# Fitting a nanobody to a helical patch on a YfbR-like nucleotidase

The site posed a problem of mixed chemistry. Its helices presented leucines, phenylalanines and a cysteine, with threonines and charged residues close by, so a binder had to cover nonpolar surface without stranding polar groups away from water. The target was the YfbR-like 5'-deoxynucleotidase of Pasteurella multocida, or possibly one domain of it, and the binder was a 112-residue nanobody. All structures and outcomes here were computational predictions, not experimental measurements.

Target sequence: MAIYLTHSNRVINFQEPEKSDIHIDDIVHHLSMIPRFGGKLDRHYSVLDHSVYVGMIAKTFLKADDETAFAALMHDAQEAFLGDIPSRLKSLLPDYKAIEKSFEKVIQEKFNISMSETIKTFVKCADLLALKAEKEAFINTPID

Starting nanobody: EVQLVESGGGLVQAGGSLRLSCVASGIGASLDFMAWYRQPPGNERDWVATIKDDVTLYADSVKGRFTVSRDNAKNTLYLQMNSLEPEDTATYYCWDLYRKIWGQGTLVTVSS

Predicted complex (target, then binder):
């Protein structure tokens, strides 16, 4: 079966993720150990670092409420279990995207994250702003 | 209390250009944090562009072709759409993200 053992020795089933198996301590630990940009940077910059930055942009620049800033903070939480796959590669992997969506839904249920159109827009804008700043700070050639 | 009214939609041939306007009116109206969305026929609303202060952001599908801007003196948000493609056919809505208010929409049809 498609199972995975977390840092805290909890069992995740990739085909049937359940909110009882998903815990914030595993998410924080795993995200801190996953590098952004697939490891091509000259320094460690983790998915956790990115997630915190996105939450900060949502709260401070976009003036998001706490619910929306938390959604921004958690927007990549599924990567704690699925890895950080480049978006263009994901577009070639429909089964991965389906699994990612199931994890997103379970995480949203676990942590009571509402993804209204307003919240989605705040999160998308914060994420794009973070990406732009990260590329300018860490990457010599602009990709956007 | 605040109202958003879009205009400038219409029928245009592929490769053409169109400029949409969104006028904000009412007590407390402002253009602090605004977005354009579009809803293609039979589909969900998709994010197109956002403006917050002097920062603009665009969906990949429109980047380089569409430009969002505003005129605070006229309380008007603009979307300049160039190099239009049939896939750009949709009802376009402006959205006030702080006030959570949609406009009524303006239809853009791009013929091949």
């Amino acid at each position: 079966m498609a199972i995975y053992l977390t840092h805290s020795n909890r069992v995740i089933n990739f085909q049937e993720p359940e909110k009882s198996d998903i815990h914030i301590d595993d998410i924080v630990h795993h995200l801190s150990m996953i590098p952004r940009f697939g490891g091509k940077l000259d320094r460690h910059y983790s998915v956790l670092d990115h997630s915190v930055y996105v939450g900060m942009i949502a709260k401070t620049f976009l003036k998001a409420d706490d619910e929306t800033a938390f959604a921004a903070l958690m927007h990549d939480a599924q990567e704690a279990f699925l890895g950080d796959i480049p978006s263009r590669l994901k577009s070639l992997l429909p089964d991965y995207k389906a699994i990612e969506k199931s994890f997103e839904k379970v995480i949203q249920e676990k942590f009571n994250i509402s993804m209204s159109e307003t919240i989605k827009t705040f999160v998308k804008c914060a994420d794009l702003l973070a990406l732009k700043a990260e590329k300018e700070a860490f990457i010599n050639t602009p990709i956007d | 209390e605040v109202q958003l009214v879009e205009s400038g939609g219409g029928l245009v041939q592929a490769g053409g250009s169109l400029r949409l306007s969104c006028v904000a009116s009412g007590i407390g109206a402002s253009l602090d944090f605004m977005a354009w969305y579009r809803q293609p026929p039979g589909n969900e609303r998709d994010w197109v562009a956002t403006i917050k202060d002097d920062v603009t952001l665009y969906a990949d599908s429109v980047k380089g072709r569409f430009t969002v801007s505003r005129d605070n003196a006229k309380n008007t948000l603009y979307l300049q759409m160039n190099s239009l493609e049939p896939e750009d056919t949709a009802t376009y809505y402006c959205w006030d993200l702080y006030r959570k208010i949609w406009g009524q929409g303006t239809l853009v049809t791009v013929s091949s």

Residues were numbered sequentially along each chain, without an antibody numbering scheme. Each step made one replacement in the running best and was compared with it.

## 1. Y98→R

Y98→R, in the binder's CDR3, ranked far worse than the starting design. The tyrosine had hydrogen-bonded to the backbone of target L62 and rested against L62, K63 and F122. With arginine, no binding arrangement could be modelled reliably. Losing the ring and bringing a positive charge near K63 may both have mattered.

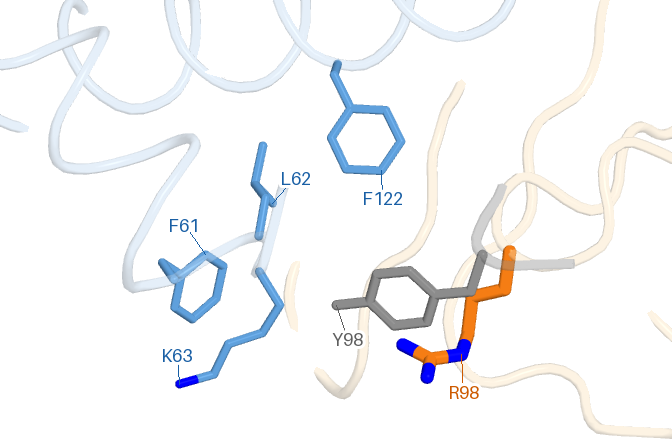
Y98→R near target F61, L62, K63 and F122, with the old side chain gray, the new one orange and target residues blue. In every panel, a dashed line is a polar contact in that particular model; only those that persist from model to model count as bonds in the text.

## 2. W95→N

The CDR3 replacement W95→N ranked better and became the running best. The tryptophan had only grazed target T118, and asparagine made no lasting contact. The gains came in the binder's framework, where R45 formed a salt bridge with target E117 and W102 settled against the same glutamate. Removing a bulky, little-used ring may have let these residues approach.

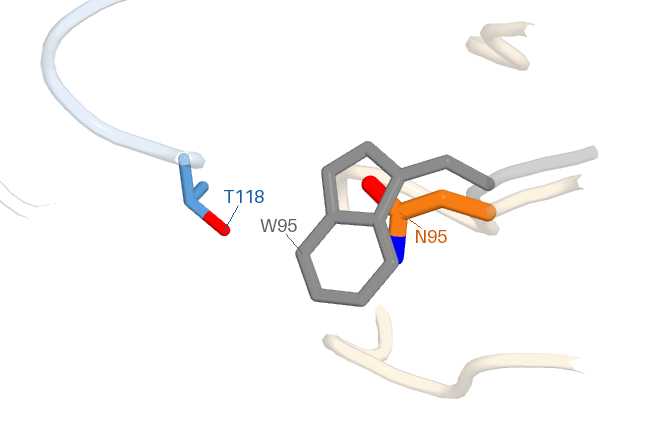
W95→N beside target T118.

## 3. T50→N

With T50→N in CDR2, the design ranked far worse. Threonine had sat against target C125, which asparagine scarcely reached. A polar amide was probably a poor substitute for a compact, methyl-bearing side chain beside this largely nonpolar cysteine.

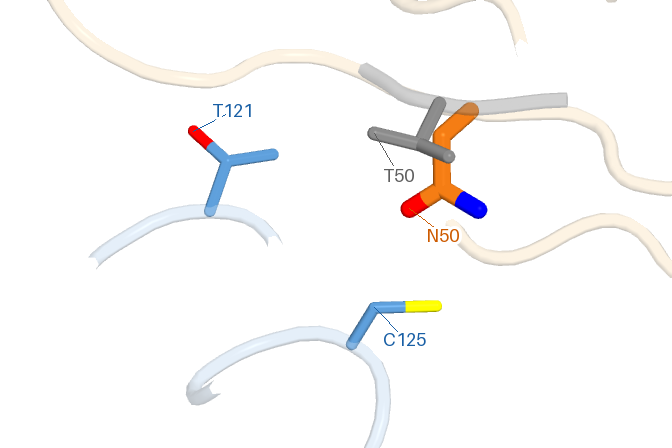
T50→N with target T121 and C125.

## 4. L57→I

L57→I, also in CDR2, ranked far worse. Leucine had touched target C125, L128 and L129, and isoleucine kept only the first two. The two side chains are equally large and similarly greasy, so the cost probably came from shape, as isoleucine branches closer to the backbone.

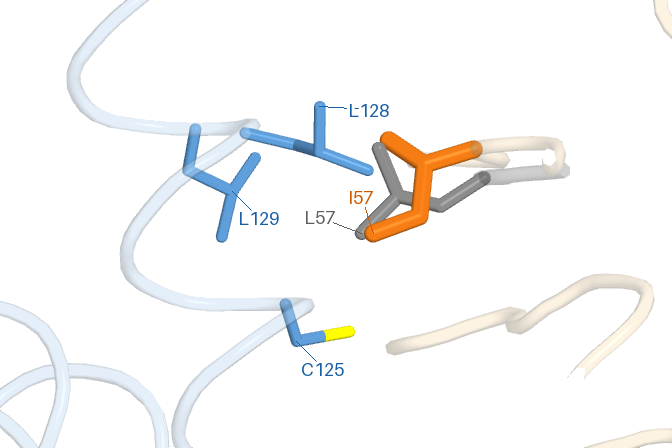
L57→I with target C125, L128 and L129.

## 5. F33→L

In CDR1, F33→L ranked better and joined N95 in the running best. Phenylalanine had contacted target L62 and F122, whereas leucine touched only F122. Meanwhile, the binder's framework W47 gained contact with target C125. The smaller side chain may have let the surfaces settle together while still covering F122.

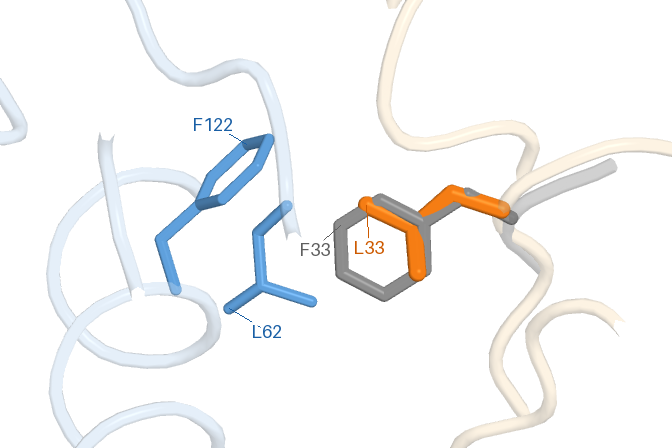
F33→L with target L62 and F122.

## 6. K52→M

The design carrying K52→M in CDR2 ranked far worse. Lysine had lain along target F61 and L62, and the methionine variant had no dependable placement. Methionine offers a similar nonpolar stretch, which suggested that lysine's charged tip mattered too. In the starting design, K52 had also hydrogen-bonded to the F61 backbone.

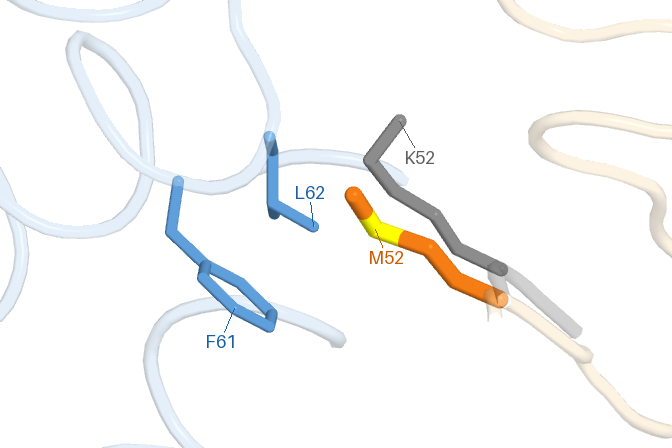
K52→M with target F61 and L62.

## 7. L97→Y

L97→Y in CDR3 ranked far worse. Leucine had nestled against target T121 and F122, but with tyrosine the predicted complex became uncertain. The long, rigid phenol may not have fitted the space against this helix.

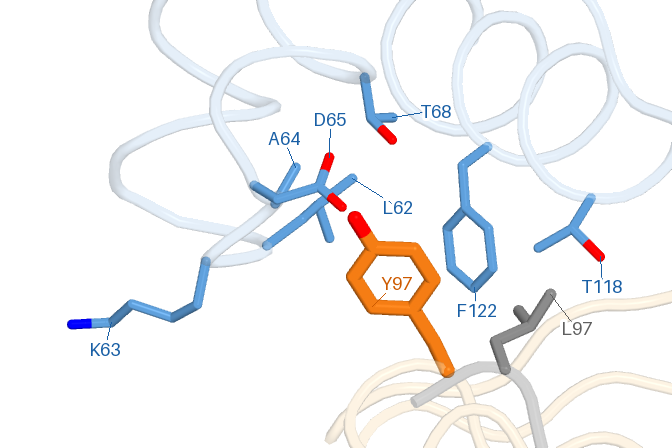
L97→Y among target L62, K63, A64, D65, T68, T118 and F122.

## 8. Y98→M

Making Y98→M in CDR3 gave a design that ranked worse. Methionine kept the contacts with target K63 and F122 but lost both the contact with L62 and the hydrogen bond to its backbone. Binder L33 now reached L62, evidently without making up the difference. A nonpolar chain seemed to do only part of tyrosine's job.

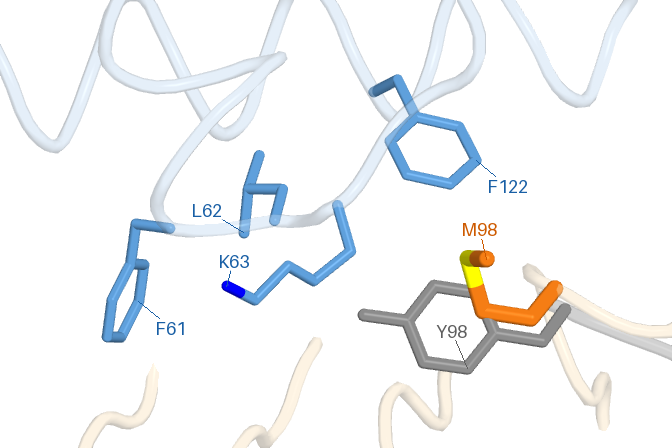
Y98→M with target F61, L62, K63 and F122.

## 9. V55→L

The CDR2 replacement V55→L ranked worse. Leucine retained valine's contact with target F61 and added one with L129, but binder K52 lost its own contact with F61. The longer side chain may have gained its reach by disturbing a neighbour.

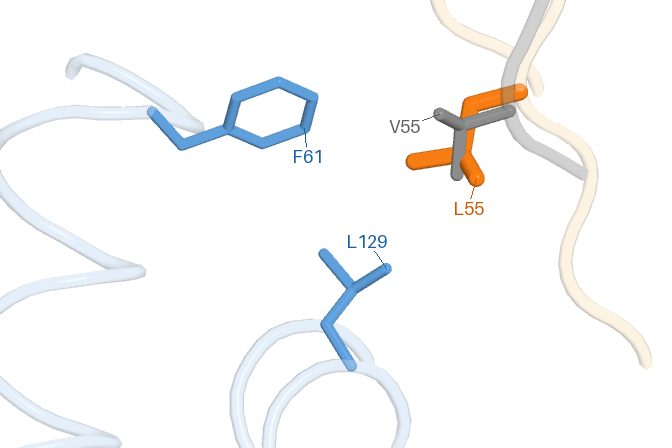
V55→L with target F61 and L129.

## 10. L33→Y

L33→Y in CDR1 ranked far worse. Tyrosine touched target L62 as well as F122, as the original phenylalanine had, while binder W47 lost contact with target T121. Together with step 5, this suggested that a ring here hindered the framework's fit against the helix.

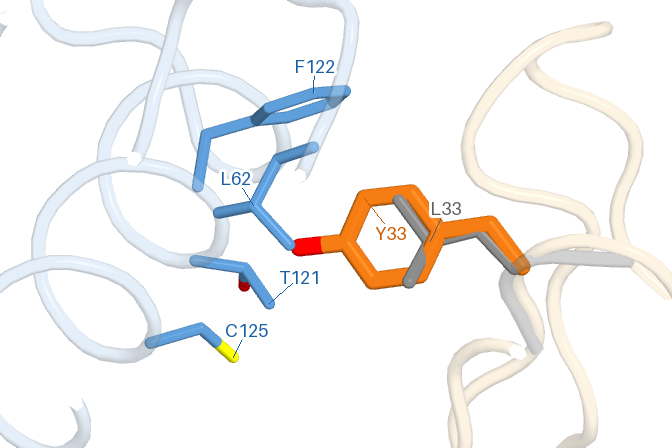
L33→Y with target L62, T121, F122 and C125.

## 11. Y98→D

With Y98→D in CDR3, the design ranked worse. Aspartate merely brushed target L62 and F122, losing tyrosine's backbone hydrogen bond and its contact with K63. No salt bridge to that lysine appeared. The short, charged side chain probably could not cover the surface that the ring had.

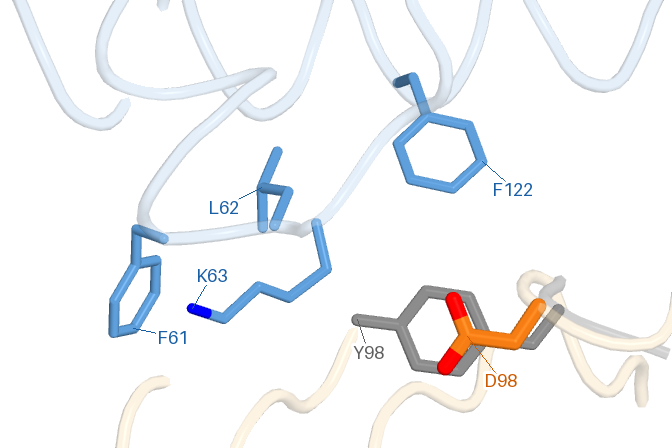
Y98→D with target F61, L62, K63 and F122.

## 12. L57→Y

The design with L57→Y in CDR2 ranked far worse. In the running best, leucine lay against target C125 and L129, whereas tyrosine left the binder's position unresolved. As with isoleucine, a mismatch in shape was a plausible cause.

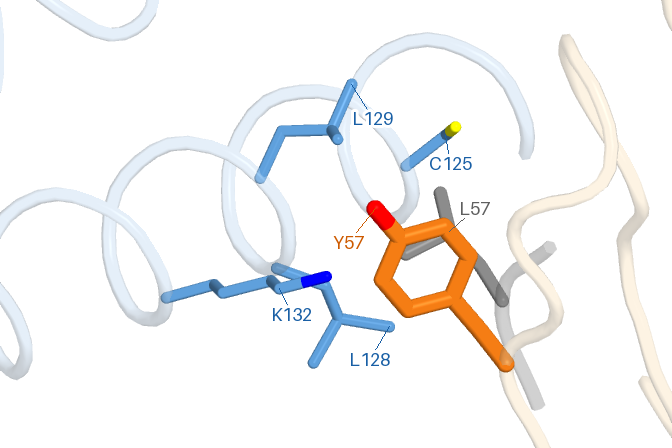
L57→Y with target C125, L128, L129 and K132.

## 13. T50→I

T50→I in CDR2 ranked far worse. Isoleucine kept threonine's contact with target C125 and added T121, but binder W47 lost its contacts with both. The added bulk apparently displaced the tryptophan. Since polar asparagine had also fared badly, threonine's small size seemed more important than polarity alone.

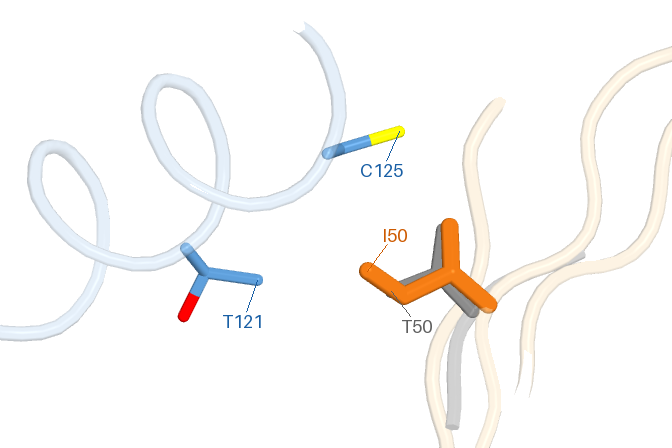
T50→I with target T121 and C125.

## 14. L97→F

In CDR3, L97→F ranked far worse. Leucine's fit against target T121 and F122 gave way to a complex that could not be modelled with confidence. Phenylalanine lacks a hydroxyl, so that group was unlikely to have been the whole difficulty in step 7.

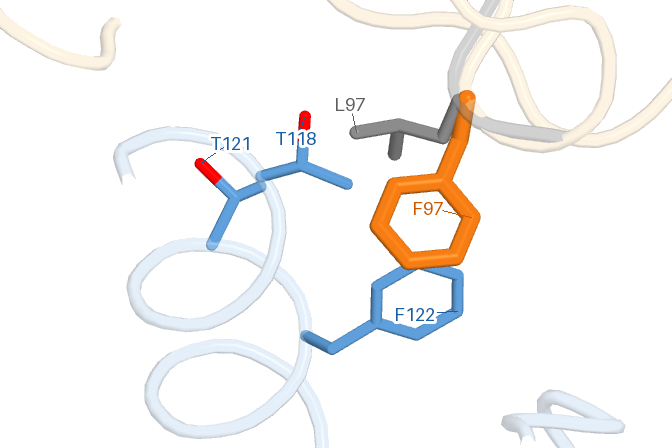
L97→F with target T118, T121 and F122, the variant overlaid on the earlier design's pose.

## 15. L97→W

L97→W, at the same CDR3 position, ranked far worse. No trustworthy arrangement emerged to replace leucine's contacts with target T121 and F122. The result was consistent with there being too little room for an aromatic ring.

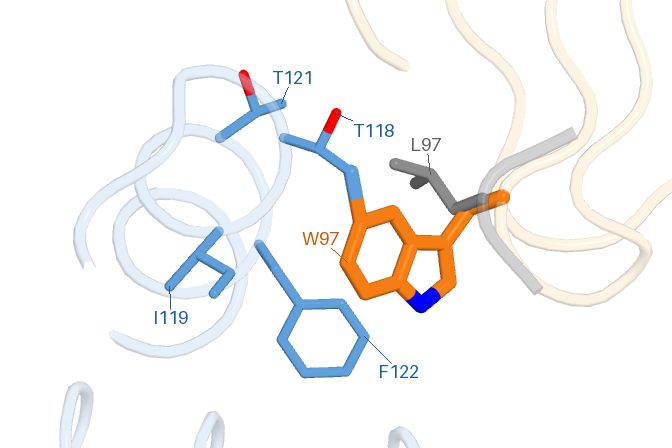
L97→W with target T118, I119, T121 and F122.

## 16. L97→V

The CDR3 replacement L97→V ranked far worse. Valine, too, left the binder without a reliable placement, so excess bulk could not explain every result here. The position seemed to need leucine's particular length and branching to meet target T121 and F122, though uncertain structures could not confirm this.

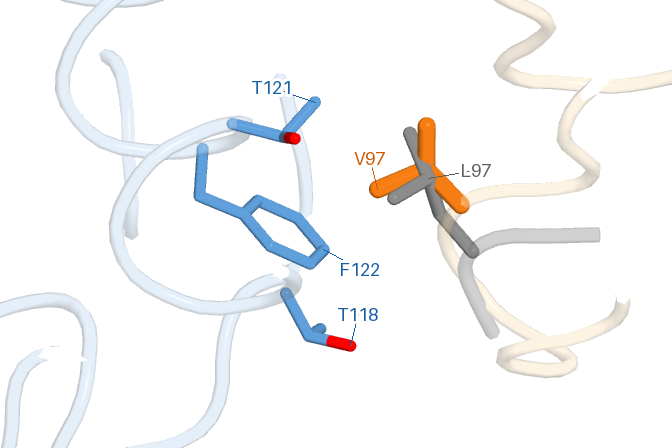
L97→V with target T118, T121 and F122.

## 17. L33→N

With L33→N in CDR1, the design ranked far worse. Leucine's contact with target F122 vanished, and asparagine found no stable partner. Binder K52 regained its hydrogen bond to the target's F61 backbone, but binder V55, L97 and W102 lost contact with F61, T121 and E117, respectively. Putting an amide of similar size at this greasy spot appeared to loosen the wider interface.

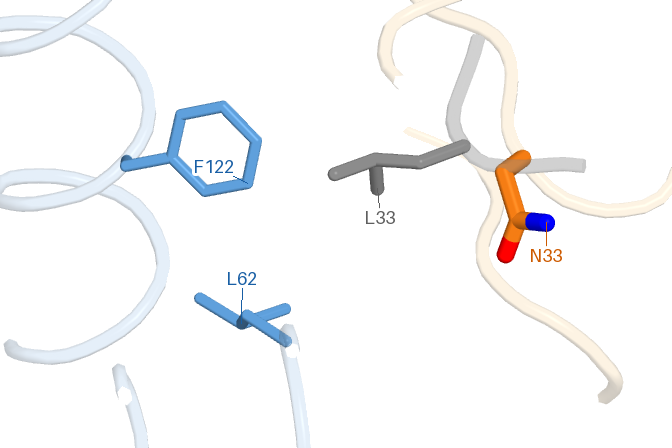
L33→N with target L62 and F122.

## 18. L33→I

L33→I in CDR1 ranked worse. Isoleucine touched target F122 just as leucine had, but binder Y98 no longer rested against L62. The shifted branch may have nudged that tyrosine out of its preferred position.

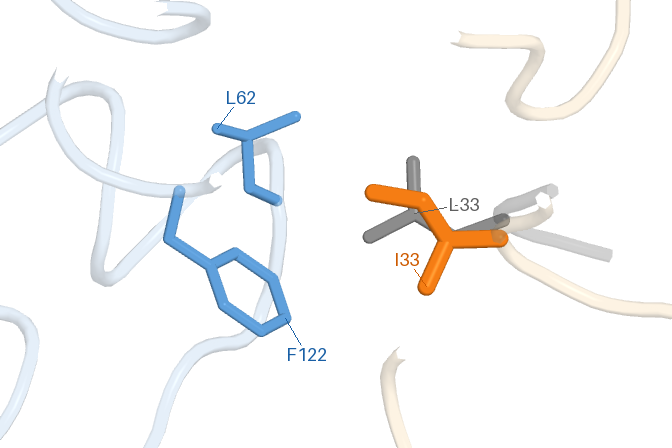
L33→I with target L62 and F122.

## The resulting design and the target's preferences

The overall best carried W95→N and F33→L. It ranked far better than the starting design, and its interface was predicted with confidence.

Final nanobody: EVQLVESGGGLVQAGGSLRLSCVASGIGASLDLMAWYRQPPGNERDWVATIKDDVTLYADSVKGRFTVSRDNAKNTLYLQMNSLEPEDTATYYCNDLYRKIWGQGTLVTVSS

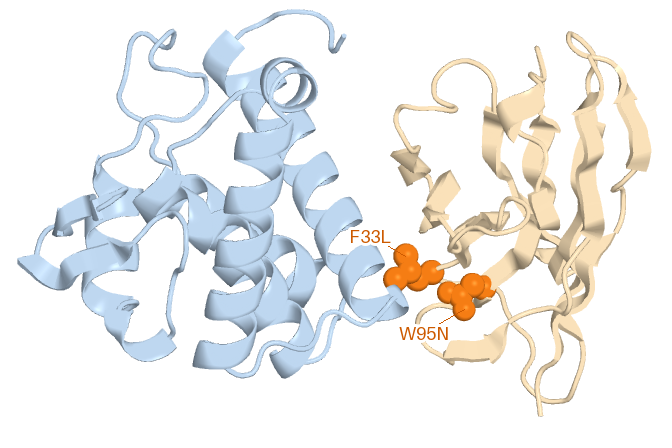
The whole final complex, with the target pale blue, the binder pale orange and the side chains that differ from the start as orange spheres.

The predictions favored close-fitting aliphatic side chains over the target's nonpolar patch. In the binder, that meant leucine at 33 against F122, leucine at 97 against T121 and F122, and leucine at 57 against C125 and L129. Compact residues suited the other spots, with T50 against C125 and V55 against F61. Binder K52 was preferred to methionine along F61 and L62, and Y98 combined a ring against L62, K63 and F122 with a hydrogen bond to the L62 backbone.

The binder's framework also carried much of the modelled interface, although it was never varied. W47 covered target T121, K124, C125 and L128, and Y37 hydrogen-bonded to T121. Target E117 met Y37, W102 and the positive charge of R45, with the latter two arriving once position 95 held the smaller asparagine.

The predictions argued against aromatic rings at binder positions 33, 57 and 97, branching next to the backbone at those same positions, polar amides at 33 and 50, extra bulk at 50 and 55, and charged or flexible substitutes for Y98. They favored side chains that filled their own space and left their neighbours in place, since an added contact repeatedly came at the cost of another nearby.